Side-chain swaps in a nanobody against ribosomal protein bS6

The target is bS6 from Acidobacteriota, a protein of the small ribosomal subunit. The site covers one face of its β-sheet, an adjoining loop and a helix further along the chain. All structures and binding outcomes here are computed predictions, with no affinity measurements behind them.

Target sequence: MRLYDIVALVTPDLNDEDAQKVASEYRKILSDGGAEIVKDETWGRRRLAFPILRKREAYYHYFQVSAEPAAIAETERRMKLSDQVLRHLAVRADLELKRAAKSAVRQREKAAKRPPRPPAPMAPTVPPPSAEASAPAEKGEPS

Starting nanobody: QVQLQESGGGLVQAGGSLRLSCAASGNTFDLFLLGWYRQAPGKEREFVAAIAYSGGTEYADSVKGRFTISRDNAKNTVYLQMNSLKPEDTAVYYCASIISGYWGQGTQVTVSS

Predicted structure:
């Protein structure tokens, strides 16, 4: 059993009651898969900073669960098939935080690829989670 | 999409303190994991600290006990309180959206002896 954070974005085409029913369906899927629900929170209907599937709002719902990976995988599979879930995220925050630290170490080892990135116009998506060494002269400096 | 803007850098004497801020904009989904990285002259960018929307944190060993990361989820702002600063902390400090891979412009921190 591991601790997971799950965020689901439910279509604004539903009213509040129906959006809560969608969240309750996923709570049941998690529980049926053996997950222990630690937190179950609506974060409410929020305006999106940019559209997702042409929607400018979404109902945010948050679960924190203790679960086996298989229960999470099944829940994600069902969310991906749903027309009512615009997007979801399921992460082990502890693992992702540690992975970020490892990625920084690996980036030091691959200096050949990605030197210090000037922020603005080169706000490149430098680290994929497994950021690897890149060319040392990649910094774009205006002349 | 995601935008990150650091502030709070400056010049400080060894033993001093600074507080960095990172104003983030974007969907909470994309801002779930935020962190600070730094790059000193002639060195590679290195991890400093990270924080999840849900509250978990991670620190580089070199800053544990001296630096504290926190976030205000209502403002989408992440902070780095840096205490007991040393000359080796001199670097450009970058805010990052770890899941989405966006970086800010950076803010210079210079610690003089």

Residues are numbered sequentially along each chain, without an antibody numbering scheme. Each step makes one swap in the binder and is compared with the reference, the best design up to that point.

1. Binder F29, in CDR1, rests against target R87, H88 and L89. Is predicted binding better after F29→K, or not? Not. It's far worse, and the reference stays. The variant has no reliable pose from which to read new contacts. A flexible, charged lysine probably cannot replace the ring's broad nonpolar surface, and it brings a positive charge close to R87.

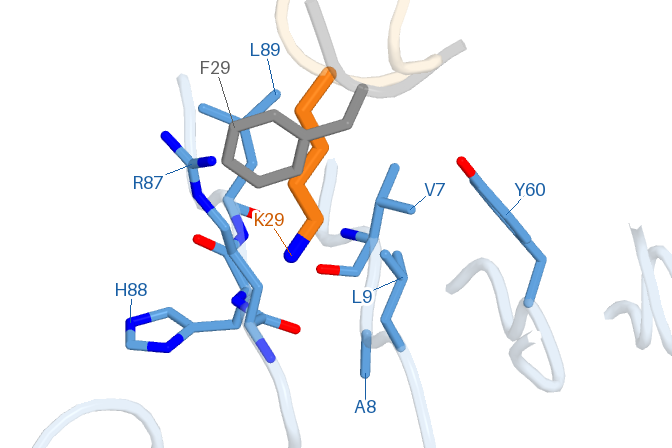
F29→K laid onto the earlier pose near target R87, H88 and L89, with the old side chain gray, the new one orange and target residues blue. Each close-up shows one of several predicted models, with close polar atoms joined by dashes; only those that persist from model to model count as bonds in the text.

2. Binder T28, in CDR1, hydrogen-bonds to target R46 and touches Y60. What's the predicted binding verdict on T28→I? Favorable: stronger binding, and this becomes the reference. I28 gives up the hydrogen bond but meets target V7, W43 and Y60. The pose shifts, bringing binder N27 against target A49 and F29 against V7, while binder E44 loses its contact with target R108 and E46 its salt bridge there. Covering a hydrophobic patch seems to outweigh those losses.

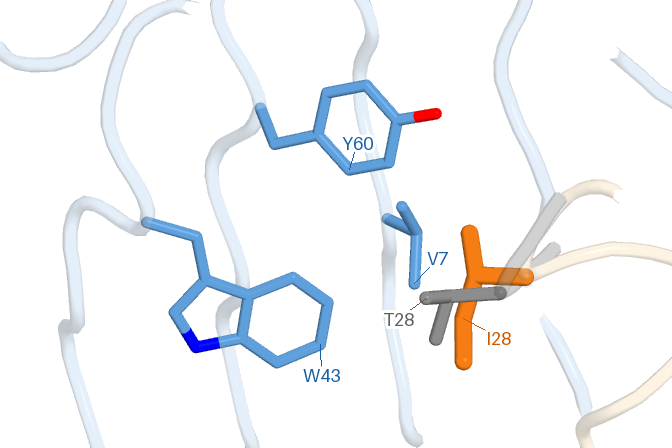
T28→I beside target V7, W43 and Y60, with the old binder laid onto the new pose.

3. Binder I98, in CDR3, lies against target A100 on the helix. What happens to binding in the I98→F variant? It likely goes down sharply, so the swap is dropped. F98 still touches A100, but in the altered pose binder N27 leaves target A49 and E44 returns to R108. The ring finds no new partner and may be too bulky here.

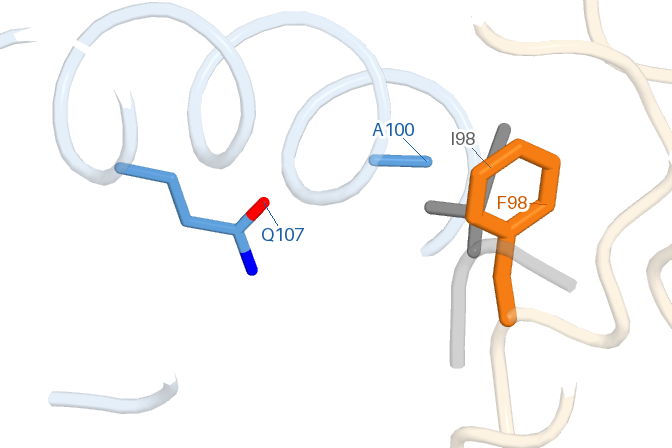
I98→F with target A100 and Q107.

4. Next door in CDR3, binder I99 only grazes target L89. How does I99→F rate as a modification to binding? Beneficial, most likely, and it joins I28 in the reference. F99 reaches target V91 and E96, although binder F29 slips off V7 as the pose adjusts. The larger ring plausibly fills space between sheet and helix that isoleucine leaves open.

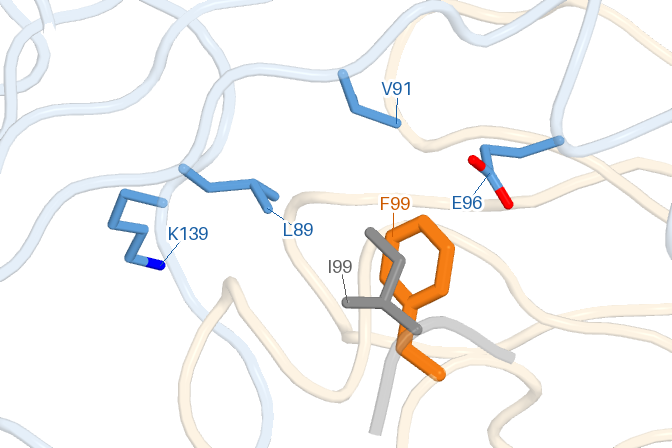
I99→F among target L89, V91 and E96.

5. Binder I51, in CDR2, makes only marginal contact with target L97. How does I51→L affect recognition of the target? Predicted recognition suffers, and I51 is retained. Leucine brushes L97 just as lightly, so these contacts do not explain the loss. The pose does move, perhaps because the different branching changes how CDR2 is supported.

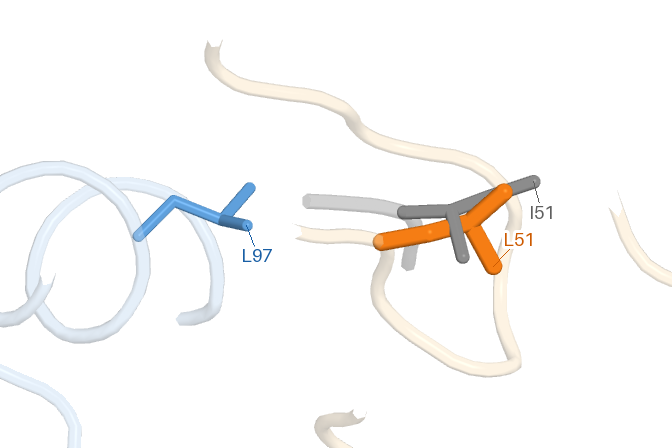
I51→L near target L97.

6. In the current reference, binder F29 contacts target L9 as well as R87, H88 and L89. Is predicted binding better after F29→Q, or not? Not. It's much worse, and F29 stays. No dependable pose emerges. Glutamine is neutral, so charge alone is unlikely to explain step 1; both swaps remove a hydrophobic ring from between leucines.

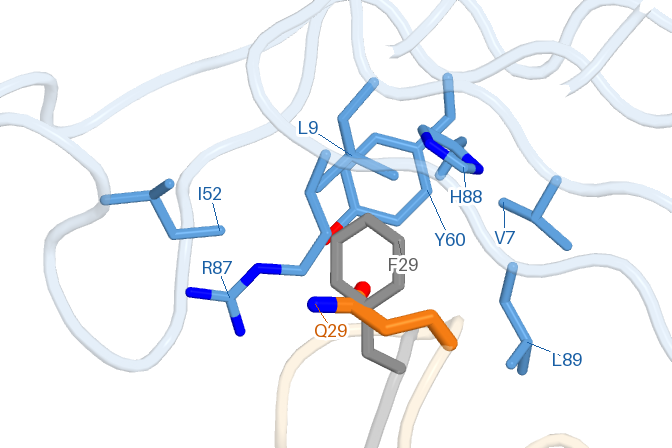
F29→Q with target L9, R87, H88 and L89.

7. Binder G101, in CDR3, has no lasting contact with the target. What's the predicted binding verdict on G101→M? Indifferent: no real change, and the reference is kept. The pose shifts, but methionine also finds no steady partner. Extra hydrophobic surface presumably offers little unless it meets the target.

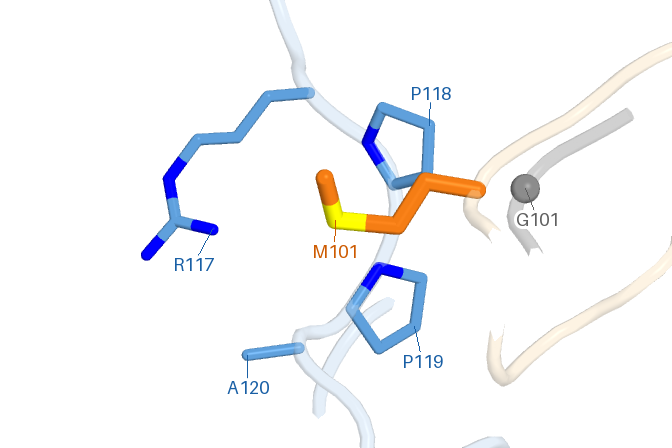
G101→M with target R117, P118, P119 and A120.

8. Binder Y53, in CDR2, leans on target W43. What happens to binding in the Y53→H variant? It likely goes up, and H53 enters the reference alongside I28 and F99. Histidine keeps the W43 contact, and in the shifted pose binder framework residue Y37 gains a hydrogen bond to the backbone of target A100. The smaller ring may let the whole nanobody settle more comfortably.

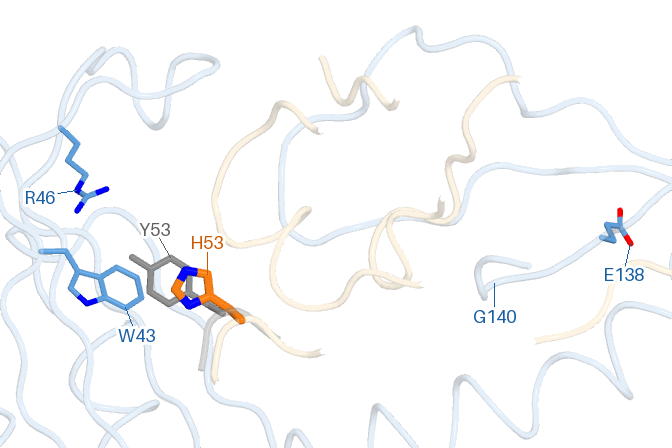
Y53→H beside target W43 and R46.

9. Binder S97, at the base of CDR3, makes no consistent target contact. How does S97→A rate as a modification to binding? Very harmful, most likely, so serine remains. The variant cannot be placed with confidence, and target contacts offer no explanation. One possibility is that the hydroxyl helps hold the loop in shape.

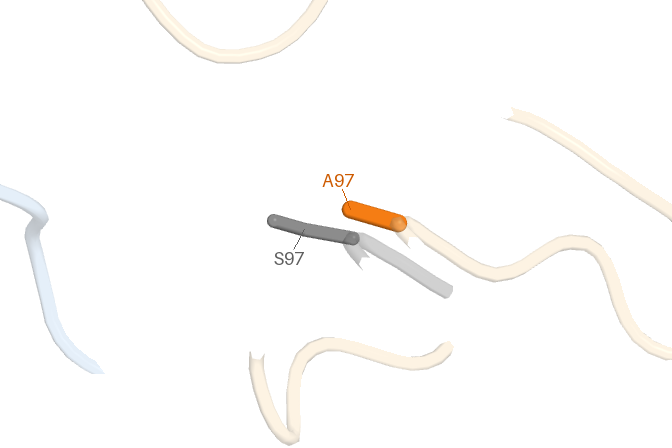
S97→A, with no target residue close enough to be drawn.

10. Binder I28 sits against target V7, W43 and Y60. How does I28→T, which restores the starting residue, affect recognition? Predicted recognition suffers badly, and I28 is kept. The pose changes and threonine touches only Y60. This agrees with step 2: a short, polar side chain appears to leave too much of the patch uncovered.

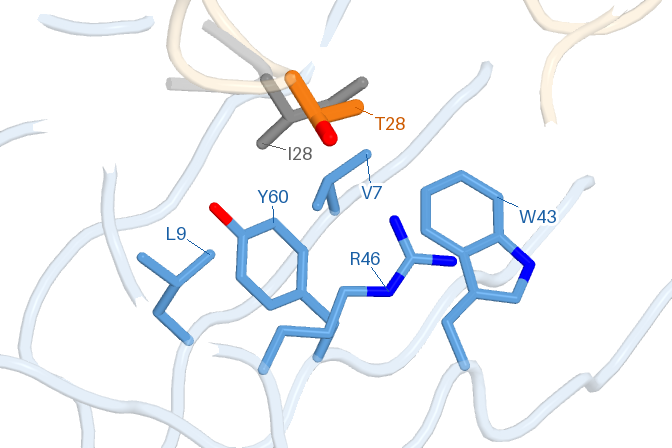
I28→T with target V7, W43, R46 and Y60.

11. The reference still has binder I28 on target V7, W43 and Y60. Is predicted binding better after I28→V, or not? Not. It's far worse, and the reference holds. Valine keeps W43 and Y60 but misses V7. As the pose shifts, binder F29 picks up V7 and Y37 loses its bond to target A100. Being nonpolar is apparently not enough; isoleucine's extra carbon seems to supply the necessary reach.

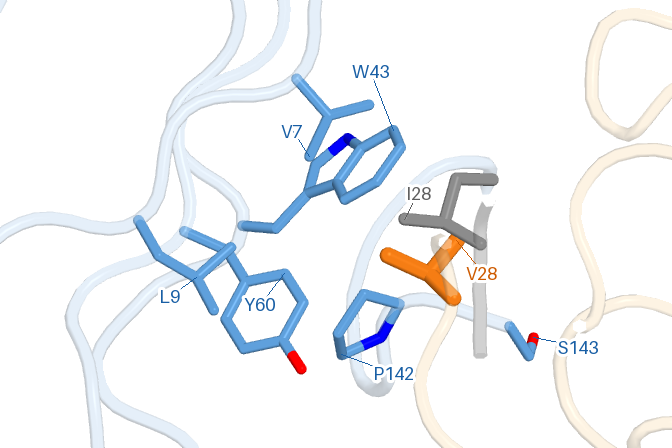
I28→V with target V7, W43 and Y60.

12. Binder F32, in CDR1, covers target D5, V7, L89 and V91. What's the predicted binding verdict on F32→Y? Unfavorable: weaker binding, so F32 stays. Tyrosine keeps all these neighbours and adds a hydrogen bond to D5, but the pose moves and binder Y37 loses its bond to target A100. The new bond may not repay the cost of stripping water from the hydroxyl and making room for it.

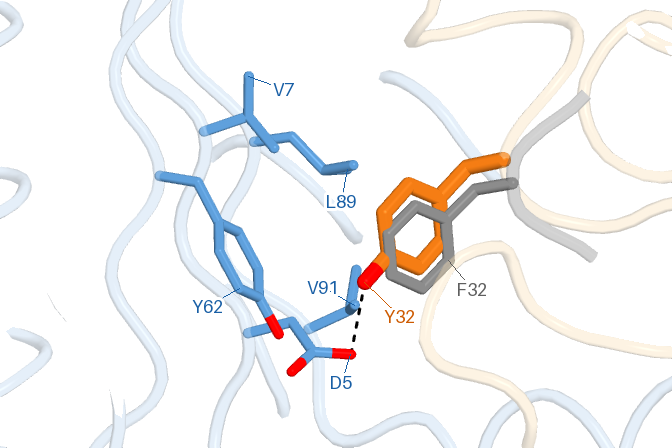
F32→Y among target D5, V7, L89 and V91.

13. Binder F29 now nestles among target L9, I52, R87, H88 and L89. What happens to binding in the F29→Y variant? It likely falls steeply, and the swap is discarded. Y29 hydrogen-bonds to R87 but loses H88. In the shifted pose, binder I28 leaves target V7 and Y37 loses its bond to A100. Together with lysine and glutamine, this suggests a pocket suited to a ring with no polar tip.

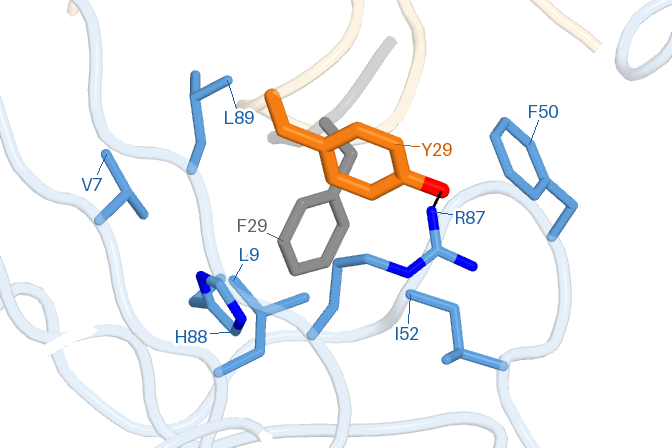
F29→Y among target L9, I52, R87, H88 and L89.

14. Binder I98 still rests on target A100. How does I98→E rate as a modification to binding? Severely harmful, most likely, and isoleucine stays. No trustworthy pose is found. Alanine's methyl group offers a carboxylate nothing to pair with, and with step 3 the result points to a need for a nonpolar side chain of moderate size.

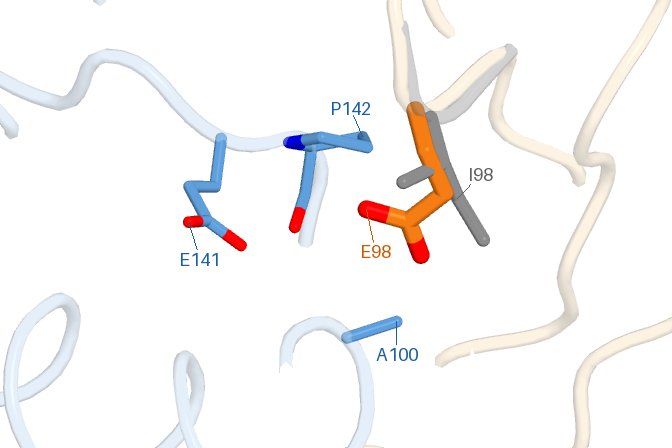
I98→E laid onto the earlier pose, with target A100, E141 and P142.

15. Binder G56, in CDR2, just skims target L97. How does G56→R affect recognition of the target? Predicted recognition drops a long way, so glycine remains. The variant has no well-defined placement. Arginine may crowd the leucine, or the loop may need a backbone shape that glycine adopts most easily.

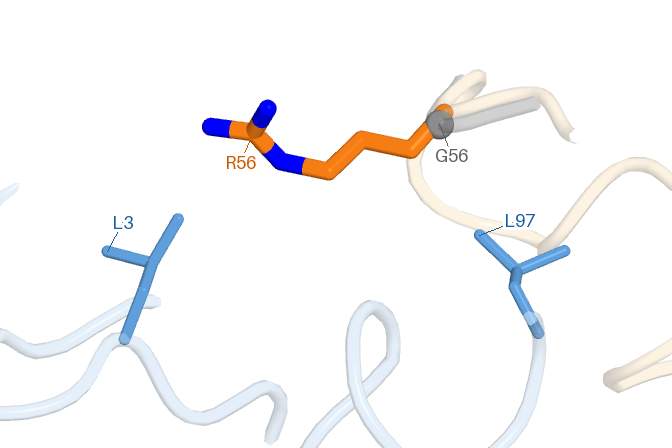
G56→R laid onto the earlier pose near target L3 and L97.

16. Binder S54, in CDR2, hydrogen-bonds to target D5. Is predicted binding better after S54→N, or not? Not. It's much worse, and the reference is unchanged. The modelled pose becomes too uncertain to interpret. Asparagine can also donate a hydrogen bond, but its larger amide may not fit where the short hydroxyl meets D5.

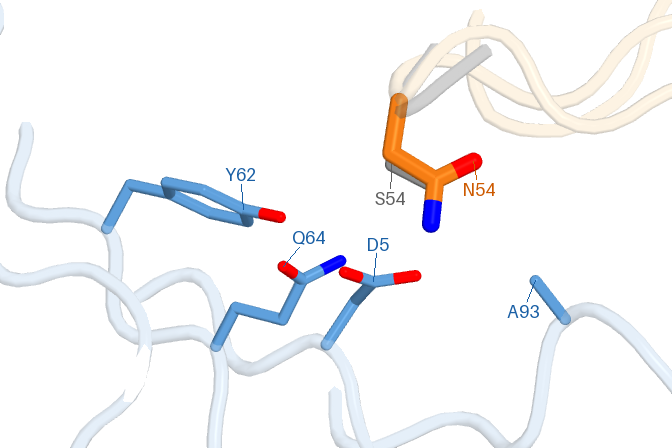
S54→N laid onto the earlier pose near target D5, Y62 and Q64.

The best design overall is the one from step 8, carrying T28→I/Y53→H/I99→F. It is predicted to bind far better than the starting nanobody, with a confidently modelled interface.

Final nanobody: QVQLQESGGGLVQAGGSLRLSCAASGNIFDLFLLGWYRQAPGKEREFVAAIAHSGGTEYADSVKGRFTISRDNAKNTVYLQMNSLKPEDTAVYYCASIFSGYWGQGTQVTVSS

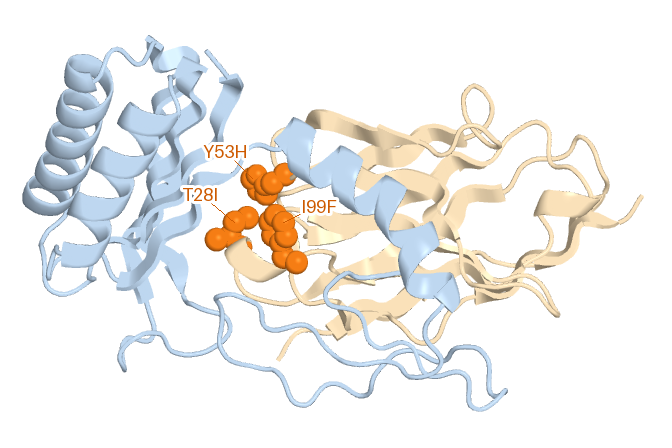
The final complex, with the target pale blue, the binder pale orange and the side chains that differ from the start as orange spheres.

For this target, the predictions favor closely fitted hydrophobic side chains across the sheet. CDR1 carries much of the interface: isoleucine at binder 28 spans target V7, W43 and Y60, phenylalanine at 29 sits among L9, I52 and R87 to L89, and phenylalanine at 32 covers V7, L89 and V91. In CDR3, they favor isoleucine at 98 against target A100 and phenylalanine at 99 against L89, V91 and E96. In CDR2, they favor histidine at 53 on target W43 and serine at 54 bonded to D5. Binder N27 and Y37, both untested, add modelled hydrogen bonds to the target backbone.

The predictions argue against shortening position 28, putting polar groups at 29 or 32 even when they gain a hydrogen bond, and adding a ring or a negative charge at 98. They also favor keeping binder I51, G56 and S97, which appear to matter despite having little or no contact with the target.